# Designing a nanobody against TsaE

The surface this nanobody covers is made of two loops and a neighbouring helical stretch, with exposed hydrophobic side chains lying among charged ones. It belongs to TsaE, a tRNA threonylcarbamoyladenosine biosynthesis protein from Verrucomicrobiota.

Target sequence: MKKILTSEKETREFGAEIAGDLRPGDVLGLMGQLGAGKTHFTQGIVAALGSETAVTSPTFTLVNEYHDGRLPVFHFDFYRMDSPDEVVKIGWDEFLDEPGVVIVEWADKFPELLPDHTTWWKFSMAEDESRVLES

Starting nanobody: EVQLVESGGGLVQPGGSLRLSCAASGRTFDTFQTGWFRQAPGKGRELVASIKVSSGSTYYPDSVEGRFTISRDNAKRMVYLQMNSLRAEDTAVYYCAANVLLSTGRLKDYWGQGTQVTVSS

Computed backbone of the complex, before any changes:
């Protein structure tokens, strides 16, 4: 599947569409270049699940949790992680066992950590600066 | 519990320098990283520097890269932000933050109260 998105608003709206199909245990792996819309996509998902909490990048926090919608969302960022062991140390296995949705930015740094049922989304920027989202 | 206290803010001319300090106390052993955020009036908090405890690896966004330097003194439980070539747009309240692994296996962020930096002629 390939989607061309021309604004941050369209990226959030597409995240909202994806949220309608999410179930407990779903894992989304987000990969692609910096600034291509990964966090905006996640904001769209979290908002569509009914959360009123603003989504912020977990680059410093490493994992942000959103419990106020119809499904918990666990939003990870692997960008600053140096090894799979660091990810496990912060409770990765336990989050995968919890009922909810796991969304991982820079997931392709440690693809071996993601379960087989992971839905992968590739974010890129086209020559006209539109965002291209591929699954 | 971790407590963070910032100091070193103030008024400075464009092009000038300031060094911010953050004193950490409490259960700091399990800190994964420390960092500095800033919040200008009417804006959200923005990460401007971080440093991993284990490796000393640093991160800076493009807006401050080359001008700001984060460092740690483990013996004194201090984190510093050296800010050079300051600009009016660097005016903000600066917050020290720590990302700490709790015994429950969950991460928690601790924040200082903030120190004002004003860049004005």
């Amino acid at each position: 599947m390939k989607k061309i998105l021309t604004s941050e608003k369209e990226t959030r709206e597409f995240g909202a569409e994806i949220a309608g199909d999410l179930r407990p245990g779903d894992v989304l792996g987000l990969m692609g270049q910096l600034g291509a819309g990964k966090t905006h996509f996640t904001q769209g998902i979290v908002a569509a699940l009914g959360s009123e909490t603003a989504v912020t990048s977990p680059t410093f926090t490493l994992v942000n949790e959103y419990h106020d919608g119809r499904l918990p969302v666990f939003h990870f960022d692997f960008y600053r992680m140096d090894s799979p062991d660091e990810v496990v140390k912060i409770g990765w296995d336990e989050f995968l066992d919890e009922p909810g949705v796991v969304i991982v930015e820079w997931a392709d740094k440690f693809p071996e950590l993601l379960p087989d049922h992971t839905t992968w989304w590739k974010f890129s920027m086209a020559e006209d600066e539109s965002r291209v989202l591929e699954s | 519990e971790v407590q963070l206290v910032e100091s070193g803010g103030g008024l400075v001319q464009p092009g000038g320098s300031l060094r911010l300090s953050c004193a950490a106390s409490g259960r700091t052993f399990d800190t994964f990283q420390t960092g500095w955020f800033r919040q200008a009036p009417g804006k959200g908090r923005e990460l401007v520097a971080s440093i991993k405890v284990s490796s000393g690896s640093t991160y800076y966004p493009d807006s401050v890269e080359g001008r700001f330097t984060i460092s740690r003194d483990n013996a004194k439980r201090m984190v510093y932000l050296q800010m050079n070539s300051l600009r009016a747009e660097d005016t903000a309240v600066y917050y020290c933050a720590a990302n700490v692994l709790l015994s429950t296996g969950r991460l928690k962020d601790y924040w200082g109260q903030g120190t004002q930096v004003t860049v004005s002629s």

Every structure and binding outcome here comes from computation, not measurement. Residues are numbered sequentially along each chain, not by an antibody scheme. Each trial modifies the running best and is compared with it, and the replacements are always in the binder.

## Trial 1

Is the effect of Q33R/S50Q/A98R on predicted affinity positive, negative or null? Strongly negative. In the starting design, Q33 in CDR1 and S50 in CDR2 both rest against target F60, with Q33 also hydrogen-bonding to its backbone, while A98 in CDR3 only grazes it. The variant has no reliable bound pose. Three larger side chains may crowd the ring, though we cannot single out one.

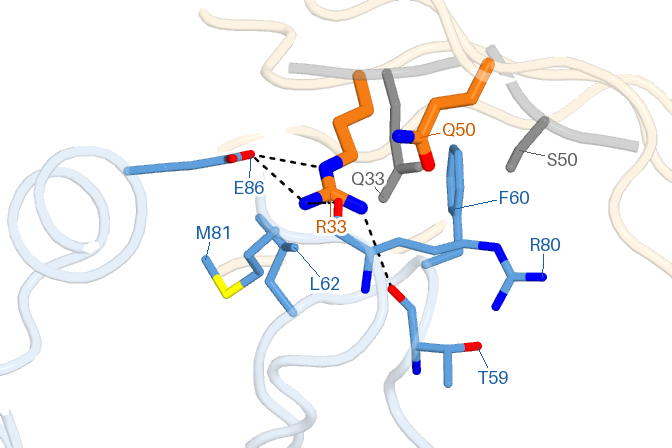
Q33R and S50Q near target F60, L62 and R80, with old side chains gray, new ones orange and target residues blue, as in all the close-ups. Here and below, any dashes link polar atoms that lie close in one sampled model; the text goes by what most predictions agree on, which may be fewer bonds.

## Trial 2

What is the verdict on F32W: tighter, looser or the same? Much looser, by prediction. F32 in CDR1 lies against target L62 and E86, and with tryptophan there the model cannot place the binder convincingly. This replacement comes alone, so it bears the blame; the double ring is probably too bulky for the space.

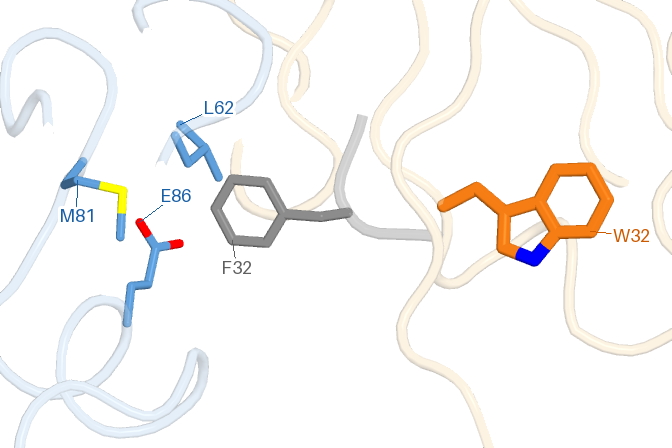
F32W overlaid on the earlier pose, beside target L62, M81 and E86.

## Trial 3

How does F32Y/Q33L/L107N change binding to the target? It boosts predicted binding, and the variant becomes the running best. Y32 keeps the contacts with target L62 and E86 and adds a hydrogen bond to E86, whose carboxylate suits a hydroxyl. L33 gives up the bond to target F60's backbone but still presses against that residue. In CDR3, N107 lets go of target L62, stays against I90 and bonds to the backbone of T61.

Elsewhere, binder S50 gains a hydrogen bond to target R80, binder N99 reaches target L62, and binder G105 pairs backbone to backbone with target G91. Binder K52 stops packing against R80. The new hydrogen bonds plausibly help, but the three replacements share the credit.

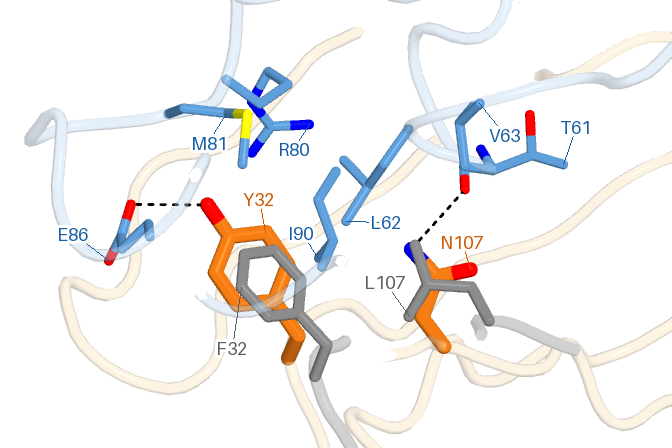
F32Y and L107N among target T61, L62, E86 and I90.

## Trial 4

What happens if we go with L33K/T58I/A97V? Predicted binding gets much weaker. K33 still lies against target F60 and bonds to the backbone of T59 and F60. V97 in CDR3 touches F60 as alanine did, while I58 in CDR2 loses threonine's faint contact with target R80.

Binder Y32, K52 and S57 pick up contacts, but hydrogen bonds disappear from binder S50 and S57 to target R80, and from binder N99 to target T61. Those losses, or the cost of tucking a charge beside an aromatic ring, may outweigh the gains.

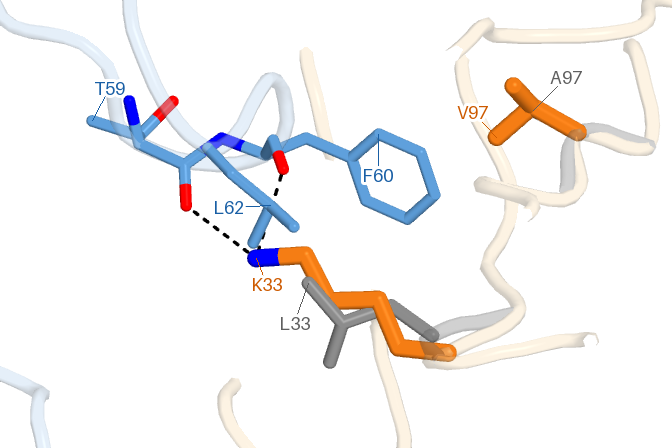
L33K and A97V near target T59, F60 and L62, with the old binder overlaid on the new pose.

## Trial 5

Does N99F raise affinity, lower it or leave it alone? It lowers predicted affinity sharply. N99 in CDR3 hydrogen-bonds to the backbone of target F60 and T61 and nestles against F60 and L62. With phenylalanine, no dependable pose emerges. The hydrophobic neighbours might seem to invite a ring, but a ring cannot replace the amide's bonds, which probably hold this loop in register.

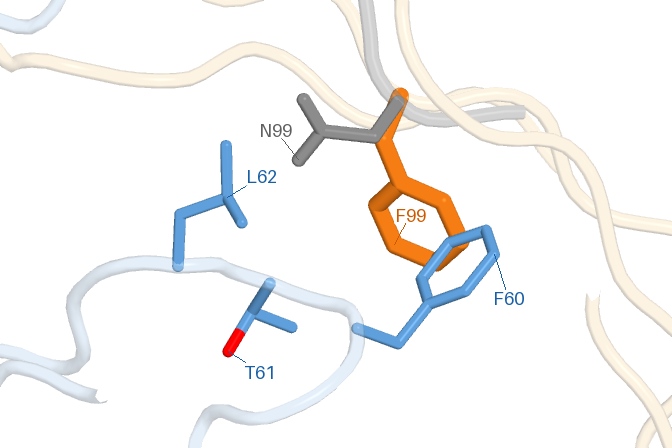
N99F overlaid on the earlier pose, beside target F60, T61 and L62.

## Trial 6

Is binding tighter, looser or unchanged with S57E/Y59F/N99I? It is predicted to be far looser, and the binder's placement becomes uncertain. In CDR2 of the running best, S57 hydrogen-bonds to target R80 and Y59 leans on target Y79. Isoleucine at 99 is closer to asparagine in size, yet it also lacks a group to bond with the target backbone. That could be enough, although the CDR2 replacements may contribute.

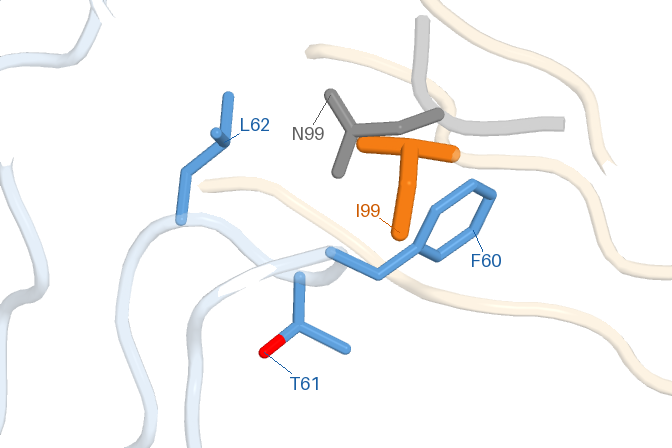
N99I beside target F60, T61 and L62.

## Trial 7

What does L33I/I51G/N99G do to binding? It erodes predicted binding severely, leaving no trustworthy pose. I33 puts an earlier-branching side chain where leucine meets target F60, and G51 removes a CDR2 side chain that only brushed target R80. G99 cannot crowd anything, but it too lacks the amide. Large, medium and absent side chains at 99 all fit a need for asparagine's hydrogen bonds, though only N99F tests the position alone.

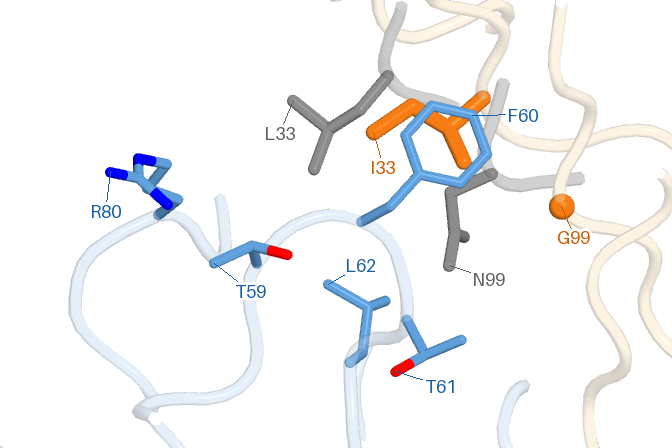
N99G and L33I near target F60, T61, L62 and R80.

## Trial 8

Where does S50R/S57N/R106D leave us? With much weaker predicted binding and no settled pose. Both serines had hydrogen-bonded to target R80, and R50 now brings a like charge toward it. R106 in CDR3 had formed salt bridges with target E65 and E98 while lying against F95, and aspartate reverses that charge. Repulsion at either site is a reasonable suspect.

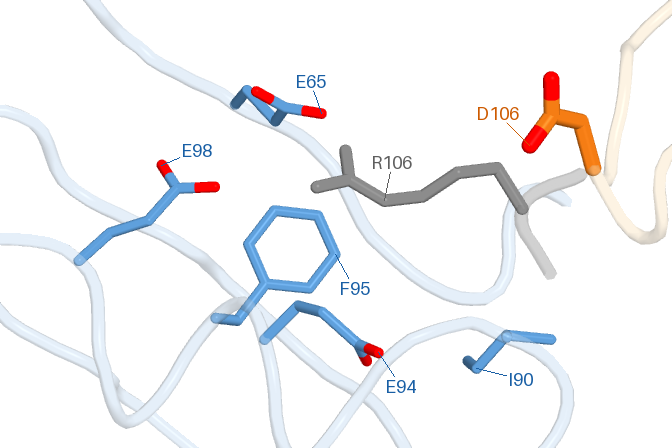
R106D overlaid on the earlier pose, near target E65, F95 and E98.

## Trial 9

Is the predicted effect of A97L/L101Q/R106N, all in CDR3, positive, negative or null? Heavily negative, and the model finds no clear way to dock the variant. L101 had only skimmed target K89 and I90. The likelier causes are leucine's extra bulk at 97, against target F60, and the short, neutral N106, which cannot reproduce arginine's salt bridges.

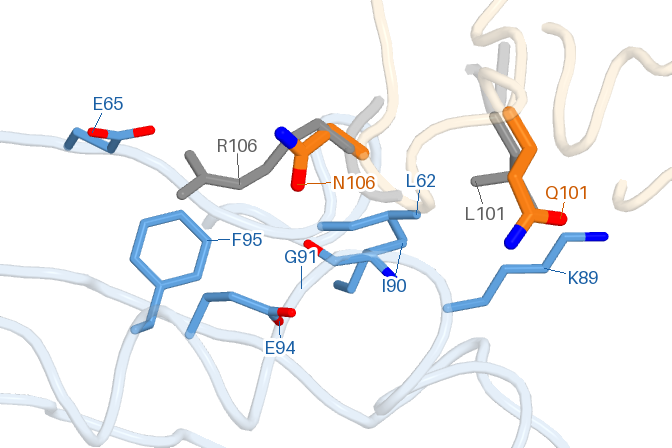
R106N and L101Q overlaid on the earlier pose, near target E65, K89, I90 and F95.

## Trial 10

Tighter, looser or the same with D109V? Tighter, the model predicts, so we carry V109 forward. D109 in CDR3 touched target T61; valine keeps that contact and also reaches F60, while binder N99 slips off target L62. Here one replacement earns the credit. A small hydrophobic side chain probably suits the edge of the ring better than a carboxylate with no salt bridge to the target.

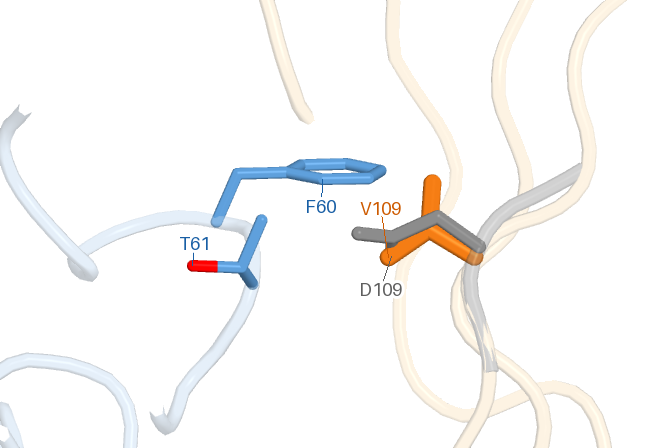
D109V beside target F60 and T61.

## Trial 11

How does T34S/I51D/G105K alter binding? It strengthens predicted binding, giving a new running best. K105 in CDR3 preserves the backbone bond to target G91 and adds a salt bridge to E94 on the helical stretch. S34 in CDR1 and D51 in CDR2 remain marginal contacts with target F60 and R80, respectively. Binder L33 now reaches R80 too, and binder S57 gains further hydrogen bonding to it. The salt bridge is an appealing explanation, but it is not isolated.

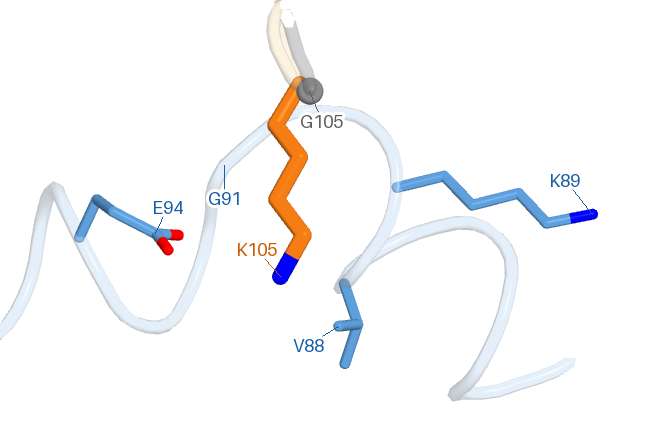
G105K near target K89, G91 and E94.

## Trial 12

What happens to binding with V109R? It is expected to weaken greatly. Valine sat against target F60 and T61, whereas the arginine variant yields no credible pose. Both charged residues seen at 109 fare worse than valine, which suggests a compact, nonpolar spot; arginine's length may add a clash.

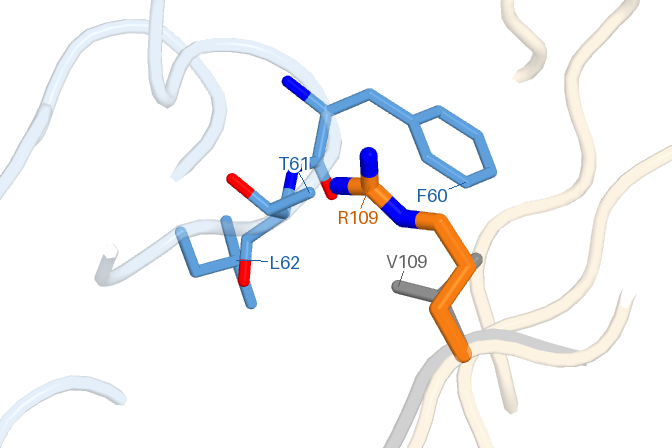
V109R overlaid on the earlier pose, beside target F60, T61 and L62.

## Trial 13

Does L33D/Y59F/R106T move affinity up, down or not at all? Far down, in the prediction. D33 trades leucine's packing on target F60 and R80 for a salt bridge to R80, but sits near the like charge of target E86. Binder Y32 loses its hold on both L62 and E86. T106 makes no steady contact, where arginine had engaged target F95 and E98.

F59 settles against target T59, Y79 and R80, and other CDR2 residues gain contacts with R80 and D82. These additions apparently cannot offset the losses in CDR1 and CDR3.

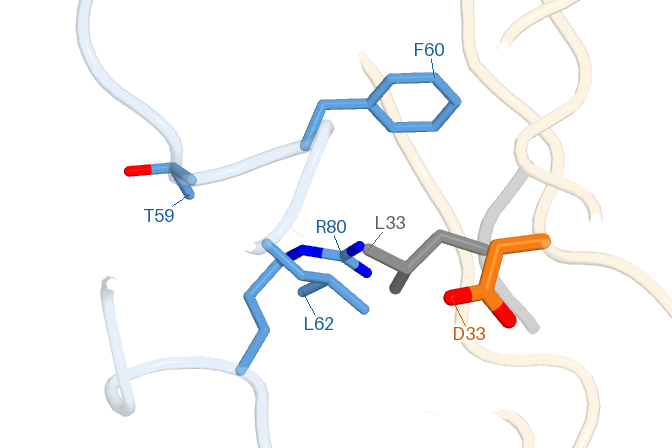
L33D near target F60, L62 and R80.

## Trial 14

What is the verdict on S50K/Y59F/R106W? Much looser predicted binding, with no pose we can rely on. K50 puts a long, positive side chain where serine touched target F60 and bonded to R80. Y59 had made only light contact with target Y79 and R80. W106 might in principle lie against target F95, but it cannot form the salt bridge to E98. Either 50 or 106 could account for the result.

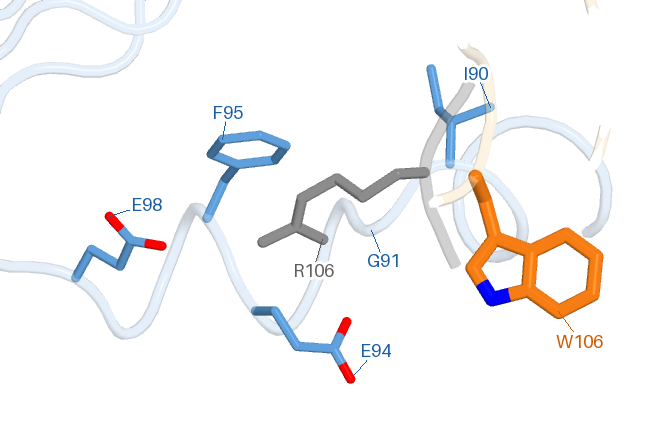
R106W overlaid on the earlier pose, near target E94, F95 and E98.

## Trial 15

What does S34D/S50E/K105M do to binding? It erodes it substantially, according to the model. E50 stays on target F60 and forms a salt bridge with R80, while D34 only grazes F60. M105 keeps the backbone bond to target G91 and lies against V88 and K89, but forfeits the salt bridge to E94. Binder L33 loses target R80, and framework L47 loses F60. Added acids may disturb the packing around that ring, although the contacts do not fully explain so large a drop.

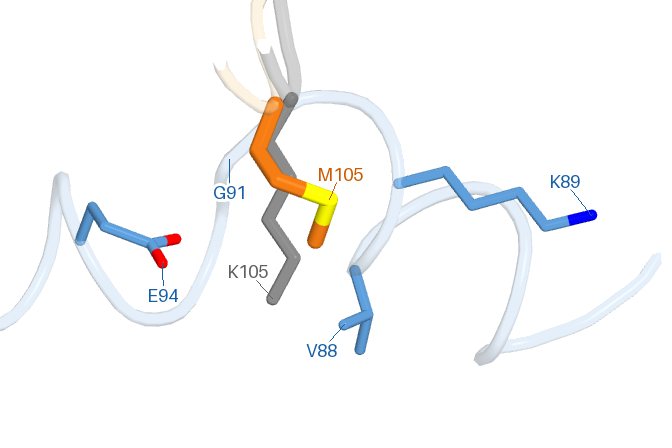
K105M near target V88, K89, G91 and E94.

## What this target wants from a binder

The best design overall comes from trial 11 and carries F32Y/Q33L/T34S/I51D/G105K/L107N/D109V. It is predicted to bind far better than the start, with a confidently modelled interface.

Final sequence: EVQLVESGGGLVQPGGSLRLSCAASGRTFDTYLSGWFRQAPGKGRELVASDKVSSGSTYYPDSVEGRFTISRDNAKRMVYLQMNSLRAEDTAVYYCAANVLLSTKRNKVYWGQGTQVTVSS

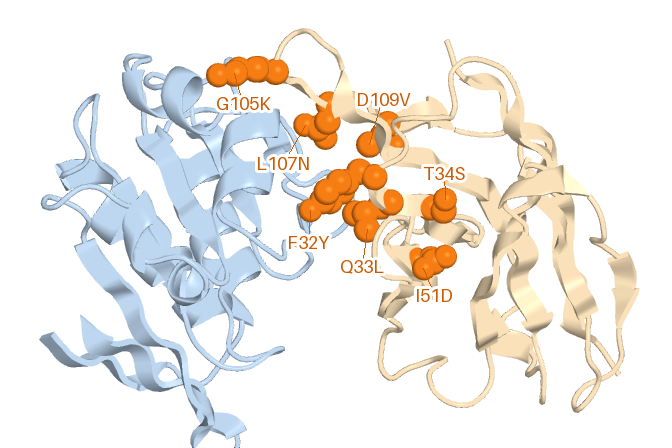
The final complex, with the target pale blue, the binder pale orange and side chains that differ from the start shown as orange spheres.

The predictions favor a snug, uncharged cradle for target F60, built from binder L33, S50, A97, N99 and V109 together with framework F37 and L47. They favor asparagine at 99, and probably at 107, to bond with the backbone of that target loop. The clearest evidence, from single replacements, concerns N99, V109 and the limited room at 32, where tyrosine fits and bonds to target E86.

Around the cradle, the favored design matches the target's polar groups. Binder S50 and S57 bond to target R80, and binder K52, K105 and R106 pair with target D82 and E86, E94, and E98, respectively.

The predictions argue against tryptophan at 32, phenylalanine at 99 and a charge at 109. More tentatively, because those replacements came in groups, they discourage charges at 33, larger side chains at 50 or 97, and giving up the arginine at 106.